Side-chain replacements in a minibinder against a Cupriavidus EscE co-chaperone

A glycine in the middle of a helix distinguished the binding site, leaving a gap among small and nonpolar side chains bordered by charged ones. The target was an EscE/YscE/SsaE family type III secretion system needle protein co-chaperone from Cupriavidus. All structures and outcomes described here were computed by a predictive model rather than measured.

Target sequence: MEPTSSNTPPPALYGTEIECRLAEDSDGALRKQLRAELARARRSIDAQLRAPQTPEAFVRLTAMRELCLAGTRTVDKVWRRLAAQRA

Starting 89-residue binder: SEEEELEEALEDLKEFYEVVERVFKVFGFEGIPEFPKKVIKLRAELQIISFSKLDEEATRILKEFLENIDTEEGQEEFLRKMREYLERR

Backbone model:
Amino acid sequence: MEPTSSNTPPPALYGTEIECRLAEDSDGALRKQLRAELARARRSIDAQLRAPQTPEAFVRLTAMRELCLAGTRTVDKVWRRLAAQRA
Amino acid sequence: SEEEELEEALEDLKEFYEVVERVFKVFGFEGIPEFPKKVIKLRAELQIISFSKLDEEATRILKEFLENIDTEEGQEEFLRKMREYLERR
Repeated sequence: MEPTSSNTPPPALYGTEIECRLAEDSDGALRKQLRAELARARRSIDAQLRAPQTPEAFVRLTAMRELCLAGTRTVDKVWRRLAAQRA
Repeated sequence: SEEEELEEALEDLKEFYEVVERVFKVFGFEGIPEFPKKVIKLRAELQIISFSKLDEEATRILKEFLENIDTEEGQEEFLRKMREYLERR
């Protein structure tokens, strides 16, 4: 049974095949794409944080911001590990 | 080395667990919006890649999490199992 919200293939950014895609990503195009998506999200969060926020909204935005930053570090680490395996 | 790779992967996994726990805590009763959930799924898939040759238990916990991330029960089960796993490591 296929996921309903993903029945139409989404961009390859978030899929069950990301492992294969990153392993084949010798020129780093997918790495760059994933980093760009996370950076765009982080910039949107930063823009919202420039305005006054309730304490609850601030905590939620900050958690999402950290998730994006940590995600970027993980993309880089996994890409480098897979690249080393190709060598 | 494999030992250094495992240590680094465990450090990343602990960071992932801590961030995910914080996200679940701050979104509590309302549940996780789709965007943070997509990022969590991406990170879980990347962690599975990291652990696929290193540790079967961590891989299993992460895969179960991905299958059940849309439910509160699945989220709670991930936090419990991953915390117990990390405490043993």

The binder's first helix formed salt bridges and nonpolar contacts with the target, while its second laid mostly hydrophobic side chains around target Gly71. Each variant carried replacements in the binder and was compared with the template, the best design up to that point.

The first variant combined Asp12→Gln, Arg22→Phe and Phe27→Glu, and was strongly disfavored by the calculation. Asp12 had formed a salt bridge with target Lys77, and Phe27 had rested on target Arg60 and Met64. The variant could not be placed reliably, so a penalty for putting charge beside the methionine was only one possible explanation.

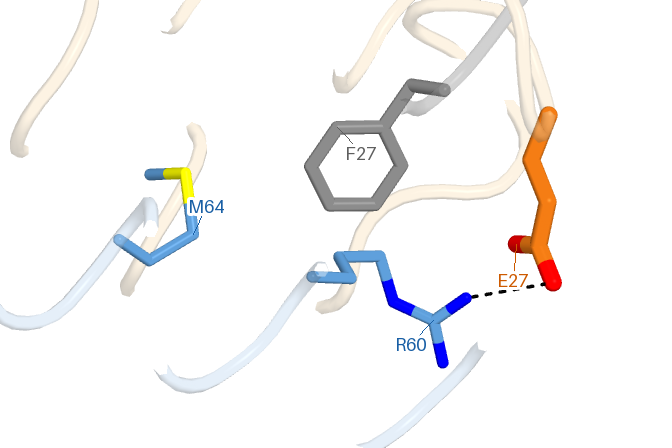
Phe27→Glu beside target Arg60 and Met64, with the old side chain gray, the new one orange and target residues blue. The close-ups each come from a single predicted structure, whose polar contacts are dashed; the text follows the consensus of the predictions, so the two can differ.

Val26→Ala with Ser50→Gln was favored and became the template. Alanine kept the packing on target Val59 and Arg60 and the backbone hydrogen bond to Arg60. Where serine had only grazed target Val78 and Arg81, the longer glutamine lay against both and added a backbone hydrogen bond with Arg81. Either replacement could have contributed.

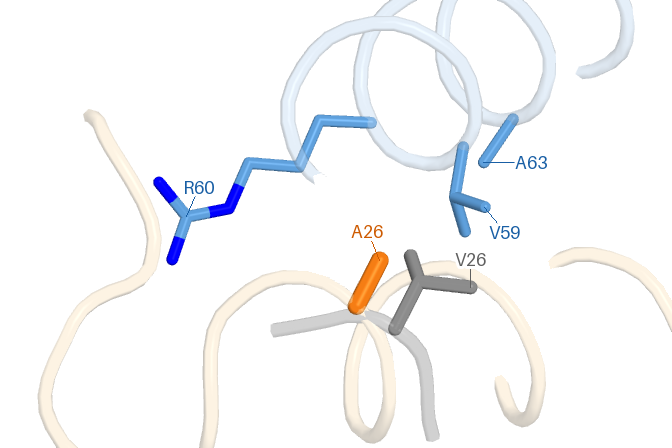
Val26→Ala beside target Val59, Arg60 and Ala63.

Ala9→Leu and Ser52→Lys were together favored by the calculation, and both were retained. Neither original residue had made steady contact with the target. Leu9 just reached target Arg81, whereas Lys52 formed a salt bridge with target Glu19, a plausible source of the gain that was not tested alone.

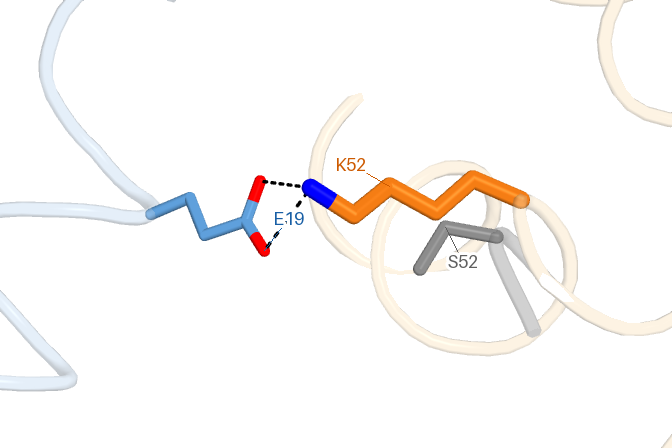
Ser52→Lys beside target Glu19.

Glu5→Leu made no appreciable difference and was not adopted. A salt bridge with target Arg81 gave way to a glancing contact, suggesting that this ion pair contributed little.

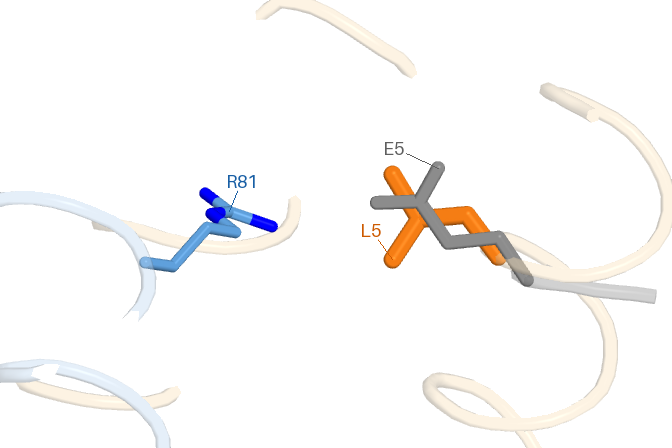
Glu5→Leu beside target Arg81.

A variant carrying Phe29→Pro, Pro36→Ala and Glu45→Leu was favored and replaced the template. Leu45 kept the glutamate's contacts with target Gly15 and Ile18 and added Tyr14, probably suiting this nonpolar patch better than a charge did. Loop position 29 still made no steady contact, and position 36 stayed on target Met64, but moving prolines could also have altered the backbone.

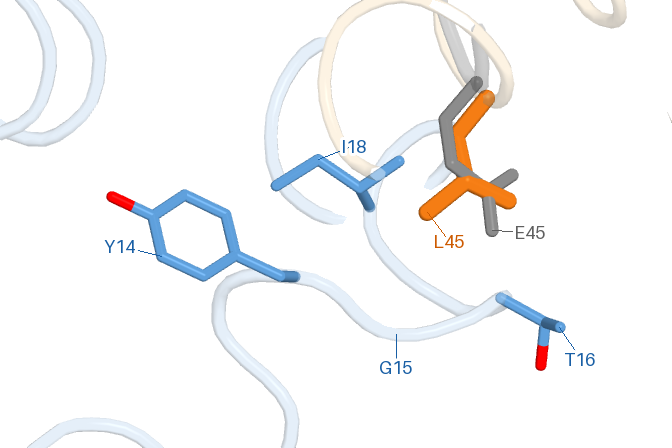
Glu45→Leu beside target Tyr14, Gly15 and Ile18.

Pro33→Asp with Gln50→Ser was strongly disfavored. Serine still hydrogen-bonded to target Arg81 but lost the packing on Val78, while Asp33 brought a charge in the binder's loop close to target Met64. Reduced nonpolar contact and a less rigid loop were both possible causes.

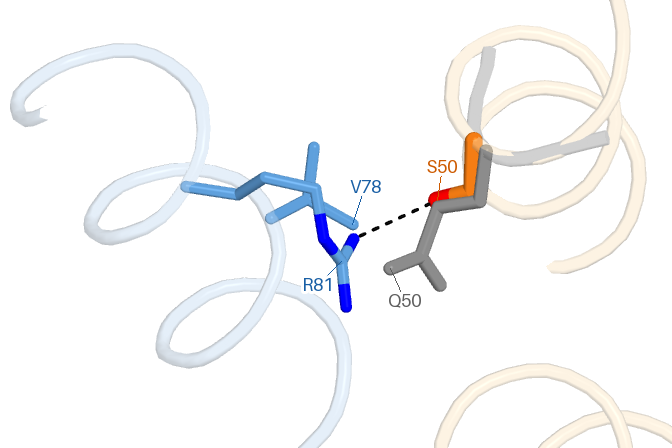
Gln50→Ser beside target Val78 and Arg81.

When Ala26→Tyr was paired with Leu42→Ile, the calculation heavily disfavored the result. Tyrosine retained the alanine's contacts and reached target Ala63, but binder Arg22 lost its hold on target Thr62 and Ala63, possibly through crowding. Position 42 gave up packing on target Tyr14 for a marginal contact with Leu34.

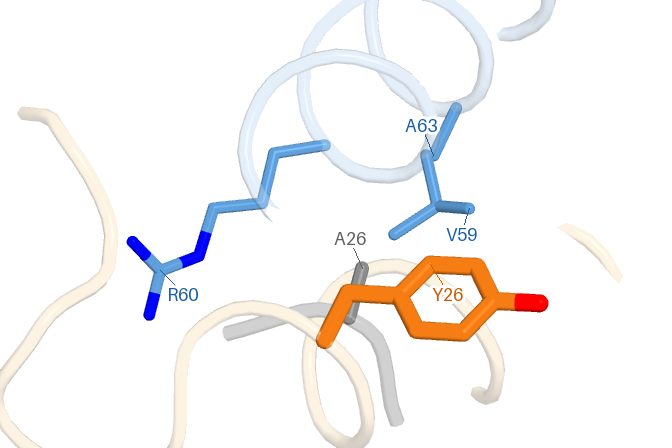
Ala26→Tyr beside target Val59, Arg60 and Ala63.

The combination of Ala36→Leu and Arg43→Pro was disfavored. Position 36 remained against target Met64. Arg43 had covered target Ala70, Gly71 and Thr74 and hydrogen-bonded to the threonine, whereas proline reached only Gly71 and may also have strained the binder's second helix.

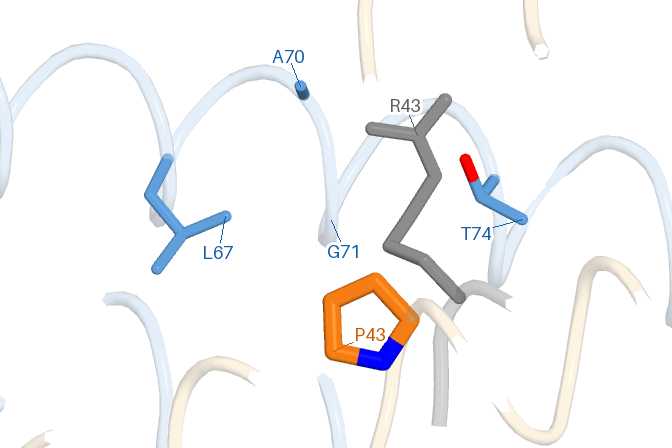
Arg43→Pro beside target Ala70, Gly71 and Thr74.

Val23→Leu with Leu46→Ile was also disfavored by the calculation. Leu23 added target Met64 to the contacts with Ala63 and Leu67, and Ile46 met target Thr74, Val75 and Val78 as leucine had. These contacts did not explain the decline, although binder Leu45 and Ile49 each lost some packing, hinting at a shifted fit.

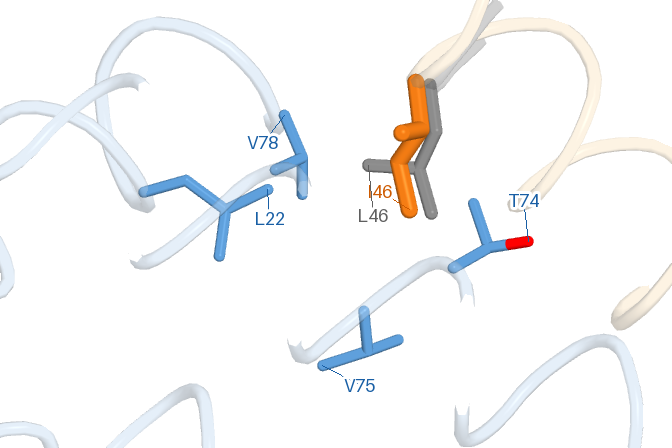
Leu46→Ile beside target Thr74, Val75 and Val78.

Ala26→Tyr together with Leu46→Val was strongly disfavored. No dependable arrangement of the complex emerged, so new contacts could not be assigned. Extra bulk against target Val59 and Arg60, or a shorter reach toward Thr74, Val75 and Val78, might have been responsible.

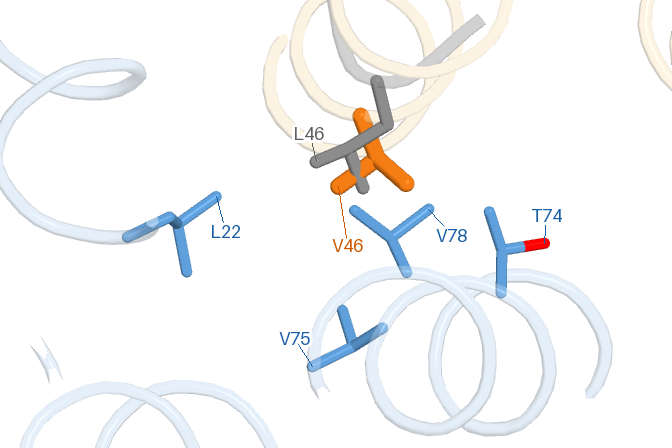
Leu46→Val beside target Thr74, Val75 and Val78.

Arg22→Glu, made alone, was disfavored. Arginine had hydrogen-bonded to target Thr62, rested on Ala63 and formed a salt bridge with Glu66, while glutamate merely brushed Ala63. The reversed charge was probably also repelled by target Glu66.

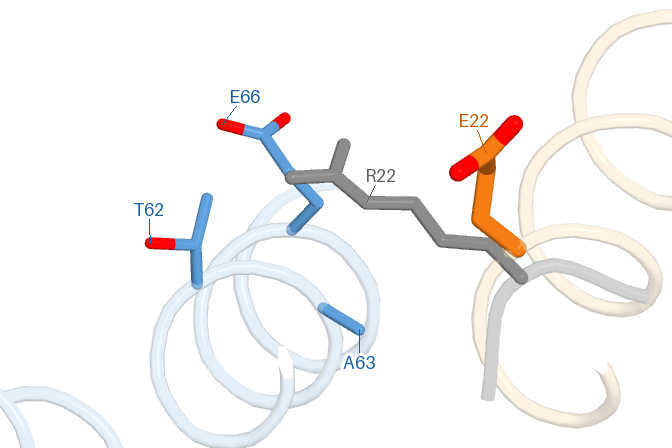
Arg22→Glu beside target Thr62, Ala63 and Glu66.

The single replacement Arg43→Ile was favored by the calculation and entered the template. Isoleucine preserved the packing on target Ala70, Gly71 and Thr74 without the hydrogen bond to Thr74. A compact hydrophobic side chain apparently suited the surface over the glycine, covering more than proline had and bringing no charge into it.

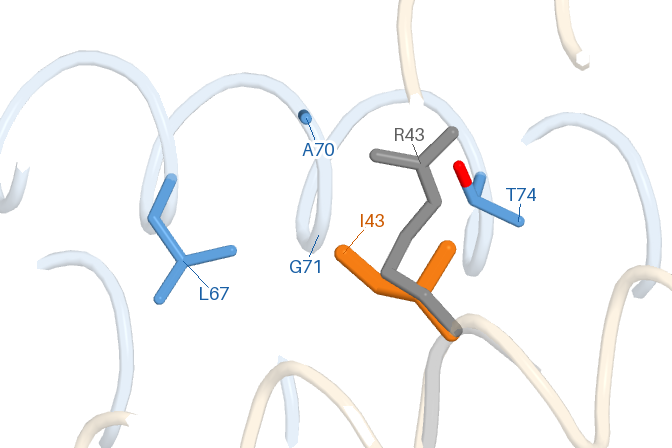
Arg43→Ile beside target Ala70, Gly71 and Thr74.

Arg22→Pro with Leu46→Gln proved strongly disfavored. Proline removed the salt bridge to target Glu66 and probably disturbed the binder's first helix. Glutamine kept contact with target Thr74 and Val78 but lost Val75, and placed a polar amide in largely nonpolar surroundings.

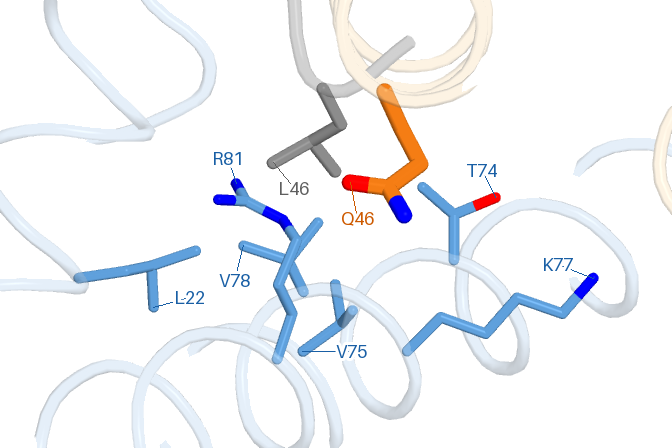
Leu46→Gln beside target Thr74, Val75 and Val78.

Glu15→Asn with Arg22→Tyr was neither favored nor disfavored, and the template stood. Asn15 made a hydrogen bond in place of the salt bridge to target Arg73. Tyr22 lost the pairing with target Glu66 but lay against Val59, Thr62 and Ala63, which may have compensated.

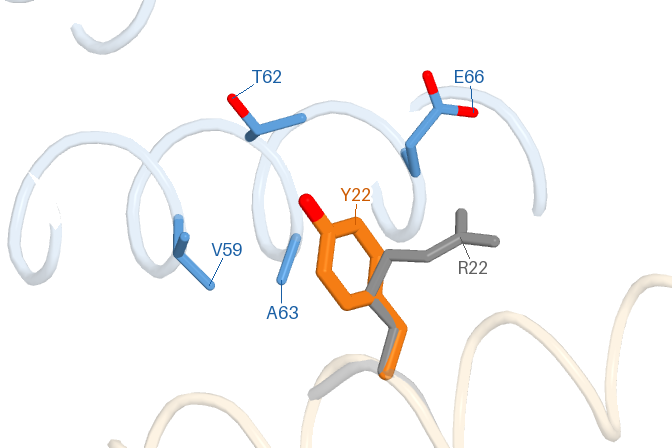
Arg22→Tyr beside target Val59, Thr62, Ala63 and Glu66.

For Val19→Met with Arg22→Val, the calculation showed no clear preference, and neither was kept. Position 19 stayed on target Leu67 and exchanged Glu66 for Ala70, while Val22 scarcely reached target Ala63. The salt bridge at position 22 thus seemed dispensable here, consistent with repulsion having penalized the earlier glutamate.

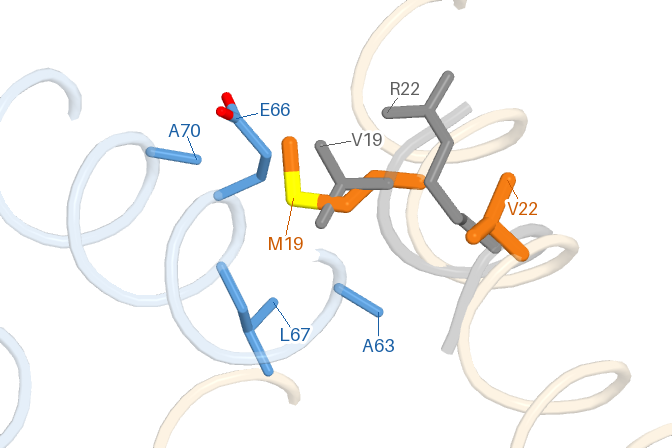
Val19→Met and Arg22→Val beside target Ala63, Glu66, Leu67 and Ala70.

Glu7→Lys, Glu21→Lys and Phe35→Met left the outcome essentially unchanged and were not carried forward. Positions 7 and 21 had no persistent target contact with either charge. Met35 kept the phenylalanine's packing on target Ala41 and Met64, though not Glu37, suggesting that an aromatic ring was not essential.

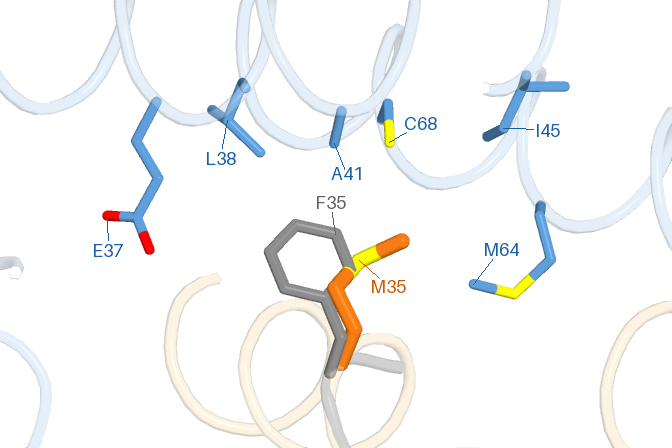
Phe35→Met beside target Glu37, Ala41 and Met64.

The best design overall carried Ala9→Leu, Val26→Ala, Phe29→Pro, Pro36→Ala, Arg43→Ile, Glu45→Leu, Ser50→Gln and Ser52→Lys. It was strongly favored over the starting binder, and its interface was predicted with confidence.

Final sequence: SEEEELEELLEDLKEFYEVVERVFKAFGPEGIPEFAKKVIKLIALLQIIQFKKLDEEATRILKEFLENIDTEEGQEEFLRKMREYLERR

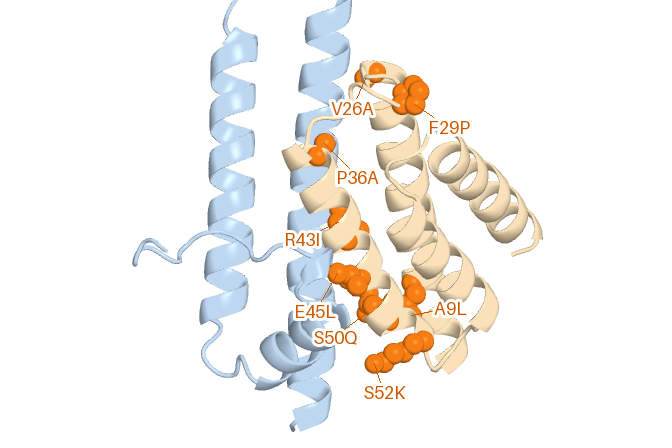
The final complex, with the target pale blue, the binder pale orange and side chains that differ from the start as orange spheres.

Taken together, the predictions favored a hydrophobic face on the binder's second helix. Ile43 covered target Gly71 and gave the only gain traced to a single replacement. Leu45 lay on target Ile18, and Leu46 on target Thr74, Val75 and Val78, supported by binder Phe35, Val39, Ile40 and Ile49. Farther along, the preferred designs had Gln50 reaching target Val78 and Arg81, and a positive Lys52 opposite target Glu19. On the first helix they kept nonpolar Val19, Val23 and Phe27, a small Ala26, and charges complementary to the target's, although several salt bridges appeared replaceable.

The predictions argued against an acidic residue at binder position 22, near target Glu66. With less certainty, because the replacements came in combination, they also disfavored tyrosine at 26, acids at 27 or 33, proline at 22 or 43, and isoleucine, valine or glutamine in place of Leu46.